User: The target is Fe2+ transport system protein A from Bacillota: MKDKYISLNNLPIGKKARVKLLTSEGTTRRRMLDLGLISDTVIEALQKSPSGDPVAYYIRGAVIALRSEEAAKILVEAL

The starting binder is an antibody Fv: VH: QVQLVQSGAEVKKPGASVKVSCKASGYTFTHYGMHWVRQAPGQGLEWMGYIRPHKGKTKYAQNFQDRVTMTRDTSISTAYMELSRLRSDDTAVYYCARDDPVQGNPGMGYWGQGTTVTVSS VL: DIVMSQSPSSLSASVGDRVTITCKSSQSVYDDGYEKNWLAWYQQKPGKSPKLLIYWASNLQSGVPDRFSGSGSGTDFTLTISSLQPEDFATYYCQQDYDDDTFGQGTKLEIK

Computed backbone of the complex, before any changes:
Amino acid sequence: MKDKYISLNNLPIGKKARVKLLTSEGTTRRRMLDLGLISDTVIEALQKSPSGDPVAYYIRGAVIALRSEEAAKILVEAL
Amino acid sequence: QVQLVQSGAEVKKPGASVKVSCKASGYTFTHYGMHWVRQAPGQGLEWMGYIRPHKGKTKYAQNFQDRVTMTRDTSISTAYMELSRLRSDDTAVYYCARDDPVQGNPGMGYWGQGTTVTVSS
Amino acid sequence: DIVMSQSPSSLSASVGDRVTITCKSSQSVYDDGYEKNWLAWYQQKPGKSPKLLIYWASNLQSGVPDRFSGSGSGTDFTLTISSLQPEDFATYYCQQDYDDDTFGQGTKLEIK
């Protein structure tokens, strides 16, 4: 397994990934942590909105919509 | 705005060690990995390994595993590559390069200017 | 190690020409987890650091002219320059990052 991270917005629909690093700061970082985006949390990309952004993700039992710019600040390793 | 500035040229004798520095600016140093790549005169690019500055995790190319050490000092946003037991065929330009996970991997989007290391008897 | 083989090793061309350079990996660099090929192309001019042109086999790096394009999947990849410009004379490298980075041996593009 490679130890390479990509931004979450590049994870294909239907794939799962493990959170490795948040690059957001301040209140945005706090909000992401409150959503459960801590190290090694598993995320699944579920569905794009009709316009293609935001995308719905499954995170610790909840479905959360993230815009591409938000997802780009979450580095993951695909499973 | 992203800039990687490397230490100056070095001349070494066989058996010595060299330590090259790479000072990063224009981004949050701990958020991106740093690769080291070398190029002998007239030759192609050769990957040596990387360090992830966040926790200092490293991975080395097998050919360098027993001679290379990559470290960092996060307080001054600087990565280091040390190569020991130098031989004449270690004469090369040594580059640091940052990956770009936001734009996607693979890809080394930002490169230092290179450091020439000459190993001669 | 995944061996990257470029073809040709060198070529001569004129401004305005269409140029293709190929790269073949000894094993697939396609990653099903990301649905991407871990393949990049670099340009290097004498005395300069390499410059990233293409990542994920076909994605154009920001600031790179659109006359550059990449294609291919799995083991066989192509870099194309649609209309060669004077500044395009350089050495080109492919690079995989599926399993430890390795570079092709390079392709030197010279003015005819």
């Amino acid at each position: 397994m490679k130890d390479k991270y990509i931004s979450l917005n590049n994870l294909p629909i239907g794939k799962k990934a493990r959170v490795k690093l948040l690059t957001s700061e301040g209140t945005t970082r706090r909000r992401m942590l409150d959503l459960g985006l801590i190290s090694d949390t598993v995320i699944e990309a579920l569905q794009k909105s009709p316009s293609g952004d935001p995308v719905a993700y499954y995170i610790r039992g909840a479905v959360i919509a993230l815009r591409s710019e938000e997802a780009a600040k979450i580095l993951v390793e695909a499973l | 705005q992203v800039q990687l500035v490397q230490s100056g040229a070095e001349v070494k004798k066989p058996g010595a060690s060299v330590k090259v520095s790479c000072k990063a600016s224009g981004y949050t140093f701990t958020h991106y990995g740093m690769h080291w790549v070398r190029q002998a005169p007239g030759q192609g690019l050769e990957w040596m390994g990387y360090i992830r500055p966040h926790k200092g995790k490293t991975k080395y190319a097998q050919n360098f595993q027993d001679r290379v050490t990559m470290t960092r000092d996060t307080s001054i946003s600087t990565a280091y590559m040390e190569l020991s037991r130098l031989r004449s065929d270690d004469t090369a330009v040594y580059y640091c390069a940052r990956d770009d996970p936001v734009q996607g991997n693979p890809g080394m989007g930002y490169w230092g200017q290179g450091t020439t290391v000459t190993v001669s008897s | 190690d995944i061996v990257m083989s470029q073809s040709p090793s060198s070529l001569s061309a004129s401004v305005g020409d269409r140029v293709t350079i190929t790269c073949k990996s000894s094993q697939s660099v396609y990653d099903d987890g990301y649905e991407k090929n871990w393949l990049a192309w670099y340009q290097q001019k004498p005395g300069k650091s390499p410059k990233l042109l293409i990542y994920w086999a076909s994605n154009l790096q920001s600031g790179v002219p659109d006359r550059f394009s990449g294609s291919g999947s799995g083991t066989d990849f192509t870099l194309t320059i649609s209309s060669l410009q004077p500044e395009d004379f350089a050495t080109y490298y492919c690079q995989q990052d599926y399993d430890d980075d390795t570079f092709g041996q390079g392709t030197k593009l010279e003015i005819k």

Where does it sit on the target?

Expert: It covers the target's N-terminal loop and nearby strand and helix residues. VH meets target Asp3, Tyr5, Leu21 and Thr23. VL lies against target Ile6, Asn10, Pro12 and Ala78, and pairs acidic side chains with target Lys4 and Lys15. Numbering is sequential along each chain, without an antibody numbering scheme. All structures and binding outcomes here are computed, and none is measured.

User: If VL p.Gly33Glu were the only difference from the starting design, would binding remain the same?

Expert: Yes, it is predicted to stay about the same. In CDR-L1, glutamate only grazes target Pro12, Lys15, Ala78 and Leu79, much as glycine does. VL Asp32 loses its salt bridge to target Lys15, while VL Asp97 and Asp101 gain bridges to target Lys2, so the changes may cancel. The starting design remains the incumbent, the best so far.

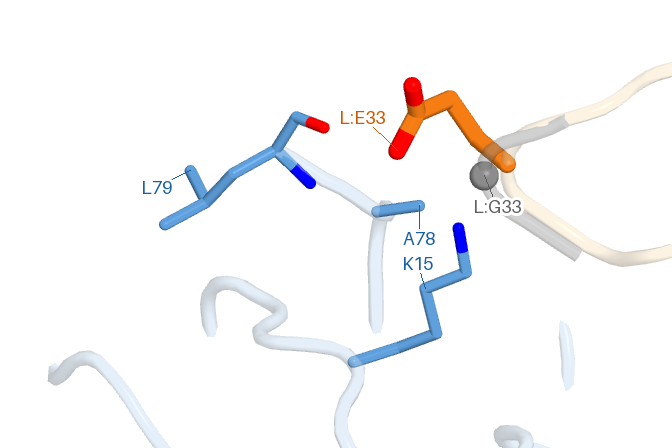
VL p.Gly33Glu, with the old residue in gray, the new in orange, and target Lys15, Ala78 and Leu79 in blue. In every panel, a dashed line is a polar contact in that particular model; the text goes by what most predictions agree on, which may be fewer bonds.

User: VH p.His31Asp: keep or toss, binding-wise?

Expert: Toss; predicted binding is far worse. This CDR-H1 histidine rests against target Thr23, whereas the aspartate design cannot be placed reliably on the target. A short, negative side chain may suit this spot poorly, but there are no dependable new contacts to show why.

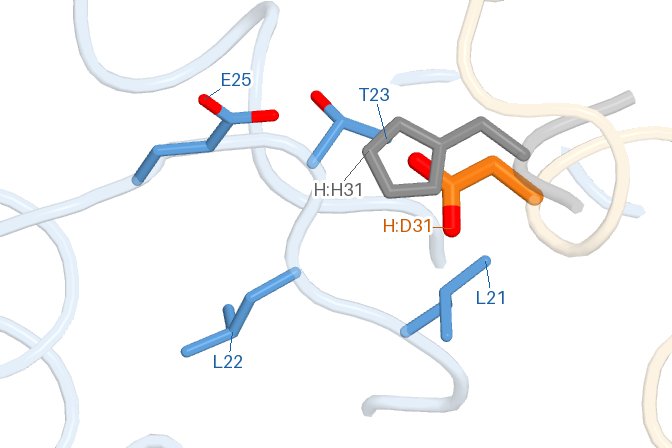
VH p.His31Asp beside target Leu21, Leu22, Thr23 and Glu25.

User: What would you expect VH p.Asn105Glu to do to binding strength, if anything?

Expert: Probably nothing, according to the prediction, so the incumbent stays. Neither side chain at this CDR-H3 position makes lasting contact with the target. Elsewhere, VL Asp97 and Asp101 gain salt bridges to target Lys2, and VL Tyr34 loses its packing against target Glu77, with no evident net benefit.

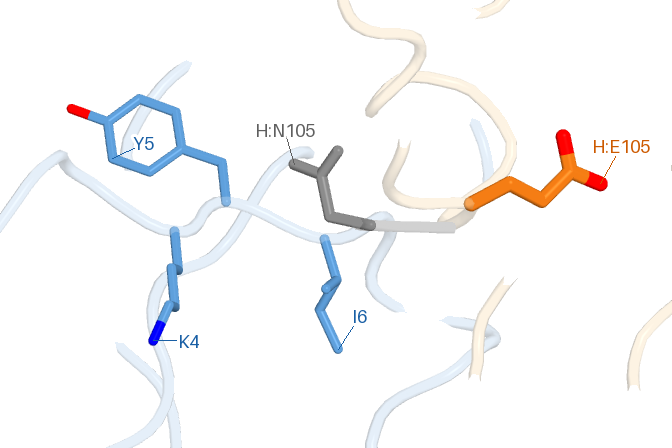
VH p.Asn105Glu with target Lys4, Tyr5 and Ile6.

User: If VH p.Val102Ser were the only difference from the incumbent, would binding remain the same?

Expert: No, it is predicted to increase, and this design becomes the incumbent. Both residues only brush target Ser7 and Ala72, with serine also reaching target Leu75. However, its CDR-H3 neighbor, VH Pro101, gains a backbone hydrogen bond to target Ser7. The smaller, polar residue may help indirectly by letting the loop settle against the target.

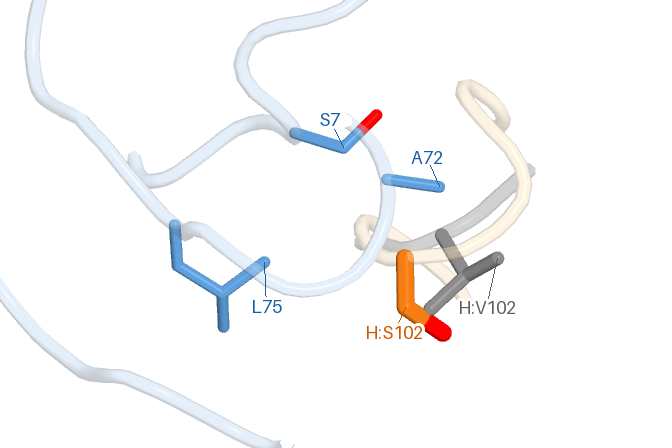
VH p.Val102Ser near target Ser7, Ala72 and Leu75.

User: Keep or toss VL p.Gly33Trp?

Expert: Toss; modelled binding worsens. Tryptophan turns glycine's glancing contacts into packing against target Lys15, Lys16 and Ala78, but its neighbors pay. VL Asp32 loses its backbone hydrogen bond to target Lys15, VL Tyr34 its bond to the backbone of target Ala78, and VL Glu35 its packing with target Lys15. The bulk probably disturbs more useful contacts than it adds.

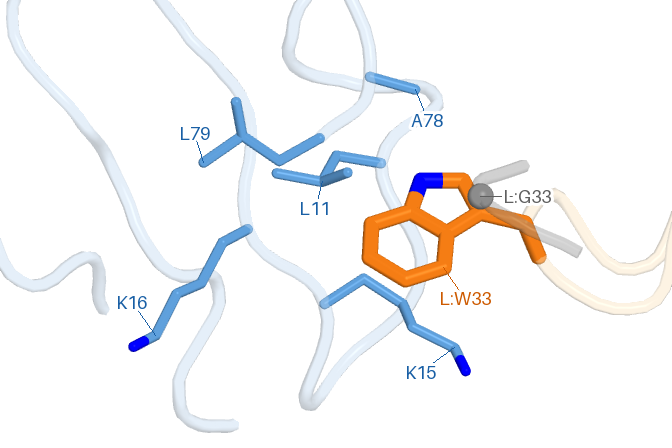
VL p.Gly33Trp among target Leu11, Lys15, Lys16, Ala78 and Leu79.

User: What do you expect VL p.Asp99Asn to do to binding?

Expert: Probably nothing; the prediction is about level, and aspartate stays. This CDR-L3 residue only skims target Met1, and asparagine has no consistent partner. With no salt bridge at stake, removing the charge seems to matter little.

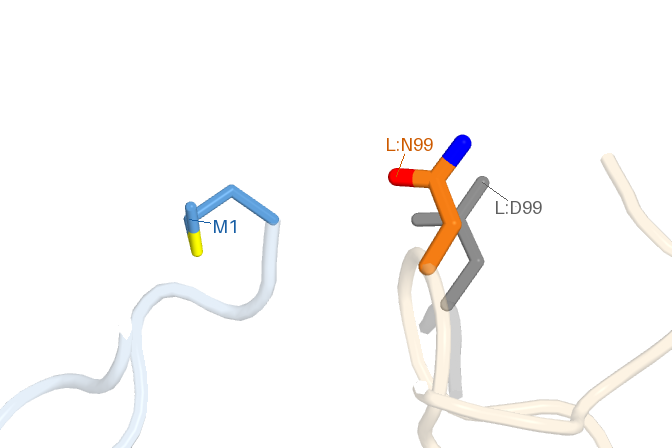
VL p.Asp99Asn with target Met1.

User: With VL p.Tyr34Phe as the only replacement, would binding hold steady?

Expert: No, it is predicted to decrease, so the incumbent stands. This CDR-L1 tyrosine hydrogen-bonds to the backbone of target Lys4 and Ala78 while lying against target Ile6 and Ala78. Phenylalanine lacks the hydroxyl and loses those bonds. It adds packing with target Asn10, Leu11 and Val76, but apparently too little to compensate.

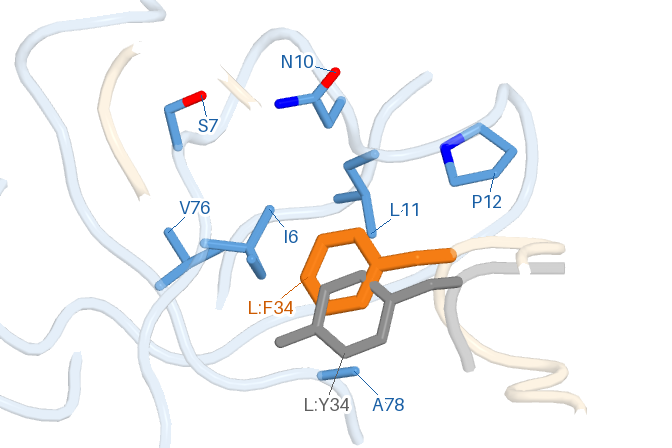
VL p.Tyr34Phe among target Ile6, Asn10, Leu11, Val76 and Ala78.

User: VL p.Tyr98Val: keep or toss?

Expert: Keep; predicted binding improves, and valine joins VH Ser102 in the incumbent. The CDR-L3 tyrosine has no stable target contact, whereas valine's backbone hydrogen-bonds to target Lys4. VL Tyr34 also gains packing with target Lys4, and VH Lys59 with target Lys2. Because the new bond comes from the backbone, the benefit probably reflects how the loop sits in this particular design.

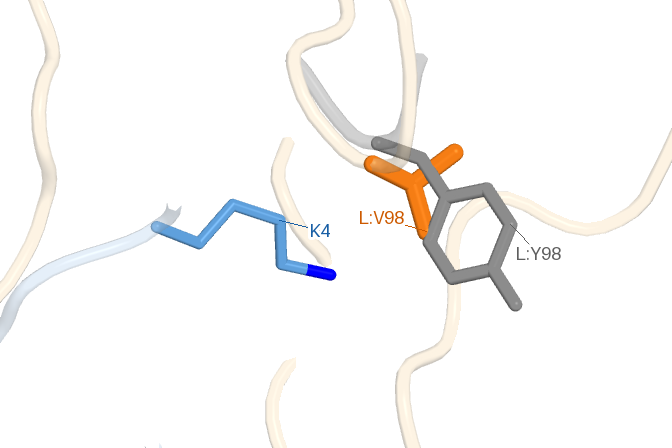
VL p.Tyr98Val beside target Lys4.

User: How would you expect VL p.Tyr34His to affect binding, if at all?

Expert: I would expect it to weaken binding, so it is dropped. Histidine retains tyrosine's hydrogen bonds to the backbone of target Lys4 and Ala78, along with the same packing partners, so its own contacts don't explain the decline. The smaller, more polar ring may bury less hydrophobic surface. VL Asp32 also loses its salt bridge to target Lys15.

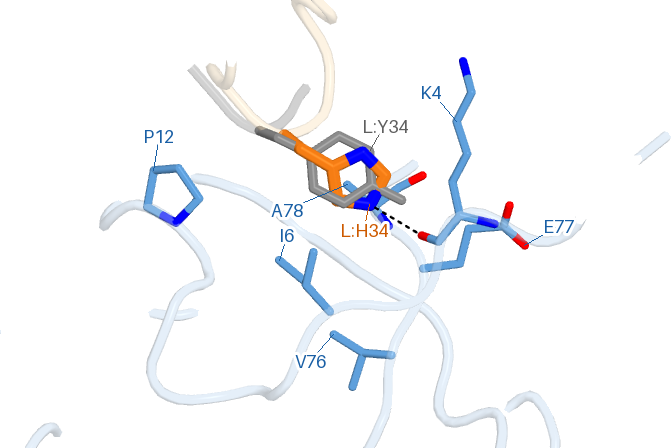
VL p.Tyr34His with target Lys4, Ile6, Val76 and Ala78.

User: If VL p.Tyr34Trp were the only difference from the incumbent, would binding remain the same?

Expert: No, it is predicted to increase, making this the new incumbent. Tryptophan gives up tyrosine's hydrogen bonds and lies against target Ile6, Asn10, Leu11, Val76 and Ala78. Phenylalanine has those same partners, which suggests that the larger ring covers this mostly hydrophobic patch more fully.

The binder also shifts, which may contribute. VH Arg52 trades a salt bridge with target Asp3 for a hydrogen bond to that residue's backbone, VH Pro106 meets target Ile6, and VL Asp97 forms a salt bridge with target Lys4. VH Tyr50 and Lys59 lose their packing against target Lys2.

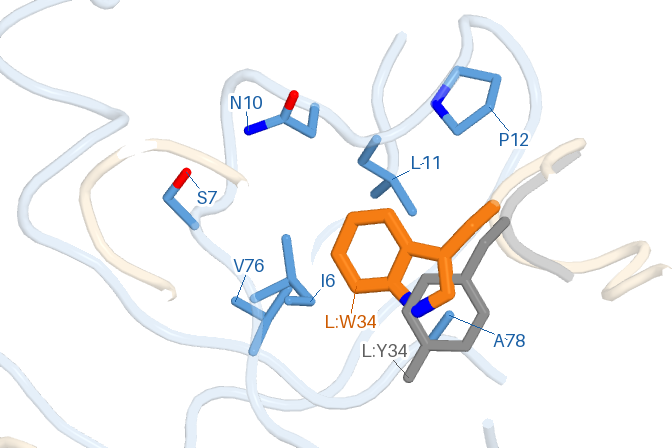
VL p.Tyr34Trp among target Ile6, Asn10, Leu11, Val76 and Ala78.

User: For binding, is VL p.Trp34Met one to keep or toss?

Expert: Toss; computed binding worsens sharply. Methionine still reaches target Ile6, Asn10 and Ala78 but misses target Leu11 and Val76, and VH Pro106 comes off target Ile6. Hydrophobicity alone seems insufficient, since a narrow, flexible chain offers less surface than a broad, rigid ring.

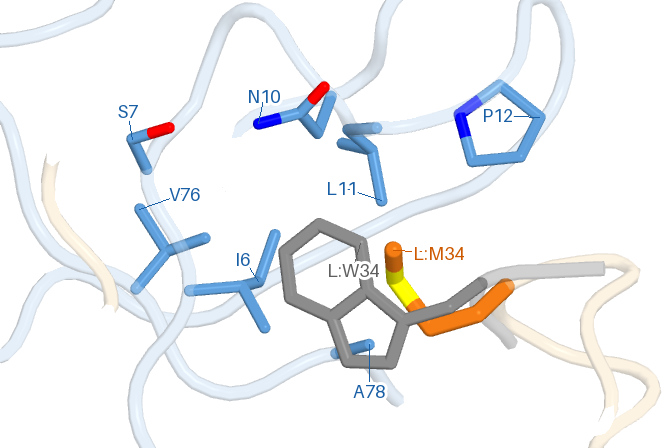
VL p.Trp34Met among target Ile6, Asn10, Leu11, Val76 and Ala78.

User: What should VL p.Trp38Tyr do to binding strength?

Expert: It is predicted to weaken binding greatly, so tryptophan stays. This CDR-L1 position switches its packing from target Met1 to target Ile6, while VH Pro106 loses its own contact with that isoleucine. The smaller aromatic may rearrange packing where VH and VL meet, and a new contact between VL Trp56 and target Asn10 does not rescue it.

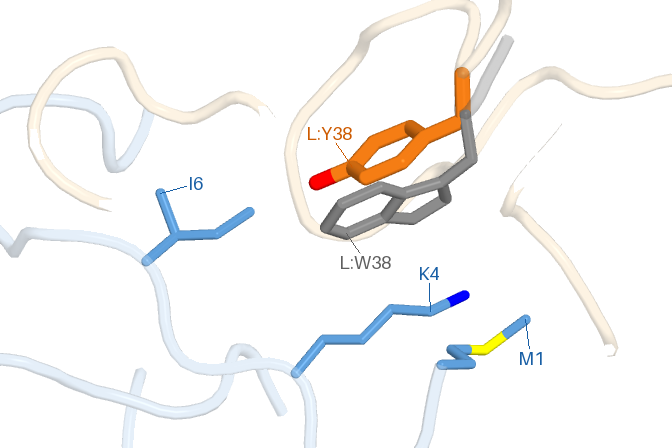
VL p.Trp38Tyr near target Met1, Lys4 and Ile6.

User: Would binding remain the same with VL p.Asp31Ile alone?

Expert: No, it is predicted to fall steeply, and the incumbent holds. Isoleucine presses against target Met1, which this CDR-L1 aspartate only grazes. Again, VH Pro106 loses target Ile6 and VL Trp56 gains target Asn10. Aspartate may help maintain the loop's shape, though the contacts don't establish that.

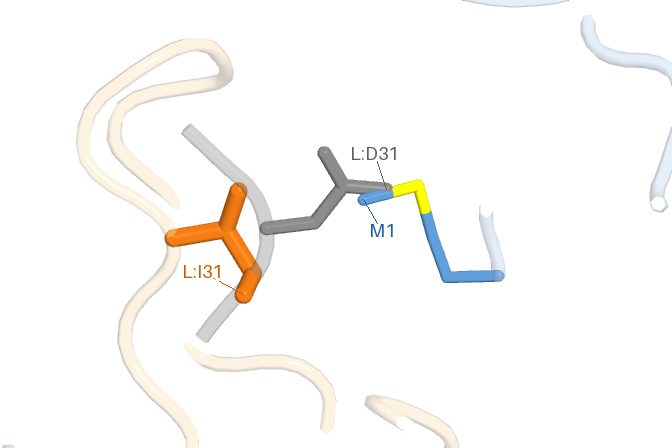
VL p.Asp31Ile beside target Met1.

User: VL p.Trp56Phe: keep or toss, binding-wise?

Expert: Toss; predicted binding is much weaker. The CDR-L2 tryptophan leans on target Ile6, while phenylalanine makes only slight contact with target Asn10. The salt bridge from VL Asp32 to target Lys15 also disappears. The smaller ring probably lacks the reach to help enclose the isoleucine.

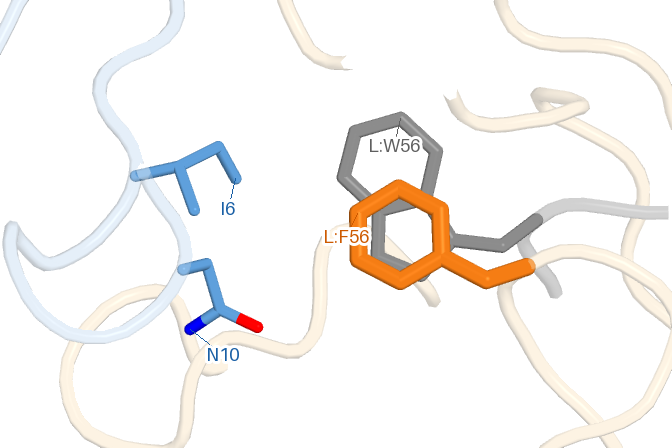
VL p.Trp56Phe near target Ile6 and Asn10.

User: What effect on binding, if any, do you expect from VH p.Arg52Lys?

Expert: The expected effect is weaker binding, so arginine stays. Both residues at this CDR-H2 position hydrogen-bond to the backbone of target Asp3 and rest against target Tyr5, and lysine even adds packing with target Asp3. The contacts leave the loss unexplained, although arginine's flat guanidinium group may suit the tyrosine ring better.

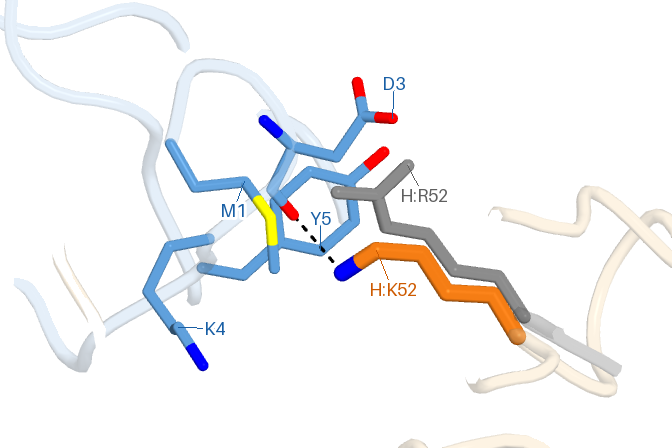
VH p.Arg52Lys with target Met1, Asp3, Lys4 and Tyr5.

User: If VL p.Val98Tyr were the only difference from the incumbent, would binding remain the same?

Expert: Yes, it is predicted to be about the same, and valine is retained. Valine now only brushes target Met1 and Lys2, and the restored tyrosine just target Lys2. Valine's earlier backbone bond to target Lys4 is already absent, so its advantage may have faded with the shift that accompanies VL Trp34.

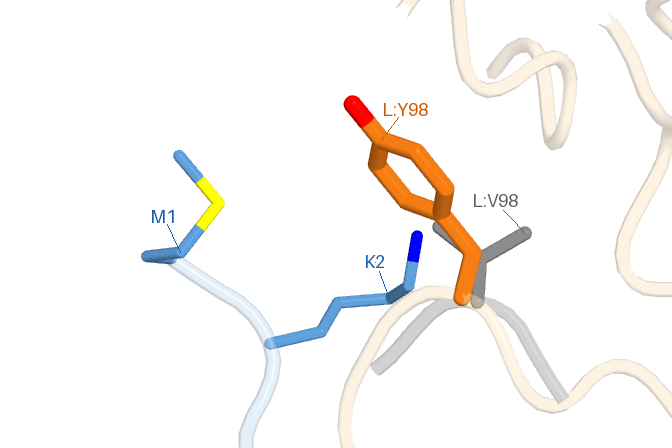
VL p.Val98Tyr near target Met1 and Lys2.

User: Keep or toss VL p.Asp31Tyr?

Expert: Toss; modelled binding worsens. Like aspartate, tyrosine skims target Met1, and it adds a faint contact with target Ala78, while VL Asp97 gains a salt bridge to target Lys2. These contacts don't account for the result. Taken with isoleucine, it suggests a preference here for a small or acidic residue.

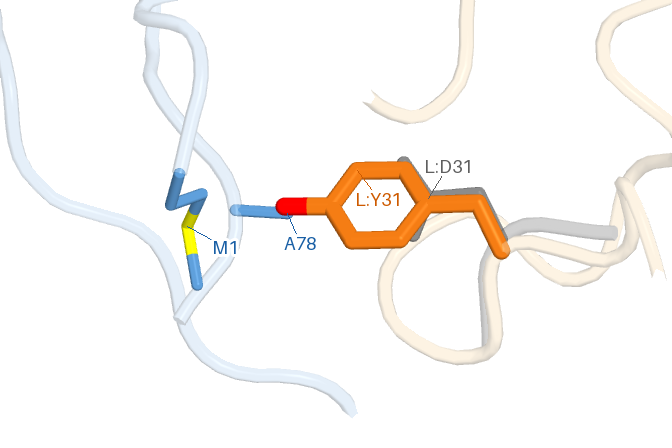
VL p.Asp31Tyr with target Met1 and Ala78.

User: What would you expect VH p.Pro101Arg to do to binding?

Expert: Probably weaken it, going by the prediction, so proline stays. This CDR-H3 proline nestles against target Ile6 and Leu75, and its backbone hydrogen-bonds to target Ser7. Arginine lies along target Lys4, Tyr5 and Ile6 but loses that bonding and brings its positive charge close to the lysine's. VH Arg52 also loses its bond to target Asp3. Repulsion and a less constrained loop could both contribute.

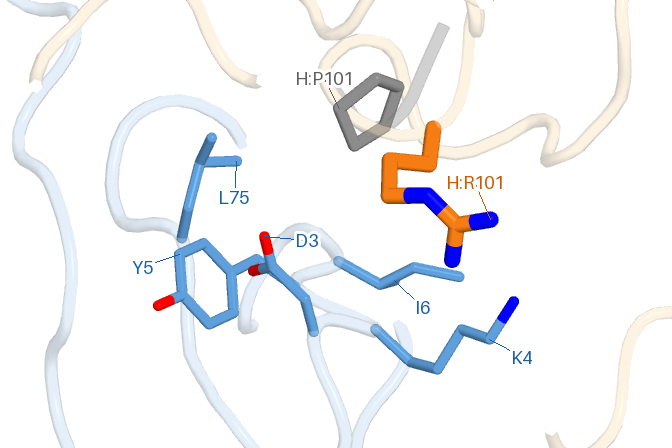
VH p.Pro101Arg among target Asp3, Lys4, Tyr5, Ile6 and Leu75.

User: Which design is best overall?

Expert: It is the one carrying VH p.Val102Ser, VL p.Tyr98Val and VL p.Tyr34Trp: VH: QVQLVQSGAEVKKPGASVKVSCKASGYTFTHYGMHWVRQAPGQGLEWMGYIRPHKGKTKYAQNFQDRVTMTRDTSISTAYMELSRLRSDDTAVYYCARDDPSQGNPGMGYWGQGTTVTVSS VL: DIVMSQSPSSLSASVGDRVTITCKSSQSVYDDGWEKNWLAWYQQKPGKSPKLLIYWASNLQSGVPDRFSGSGSGTDFTLTISSLQPEDFATYYCQQDVDDDTFGQGTKLEIK

Its predicted binding is far better than the starting design's, with moderate confidence in the modelled interface.

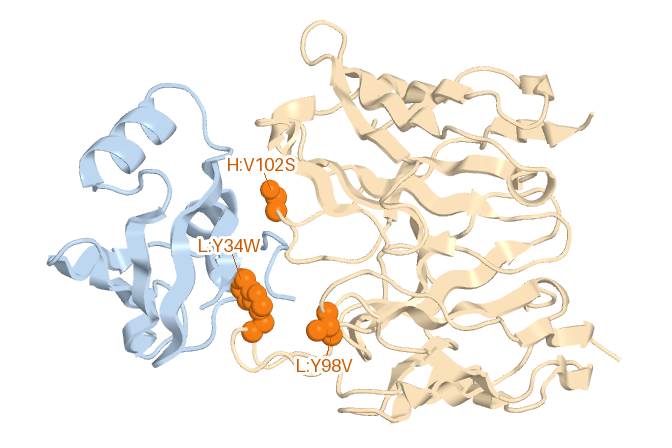
The whole final complex, with the target in pale blue, the binder in pale orange, and side chains that differ from the start as orange spheres.

User: What does this target want from a binder?

Expert: The predictions favor broad packing around target Ile6. Tryptophan does best among the residues tried at VL 34, spanning target Ile6, Asn10, Leu11, Val76 and Ala78. VL Trp56 and VH Pro101 and Pro106 also close around that isoleucine, while VL Trp38 covers target Met1. A small, polar serine at VH 102 appears to help the neighboring backbone bond to target Ser7.

Around this core, they favor VH His31 against target Leu21 and Thr23, and VH Arg52 against target Asp3 and Tyr5. The best model also pairs VL Asp32 with target Lys15, and VL Asp97 and Asp101 with target Lys4, though no replacement tests those acids directly.

They disfavor shrinking the interface tryptophans, putting tryptophan at VL 33, or swapping VL Asp31 for a bulky hydrophobic residue. Aspartate at VH 31, lysine at VH 52 and arginine at VH 101 also fare poorly. Added contacts alone are a weak guide, because a replacement can gain partners while its neighbors lose theirs.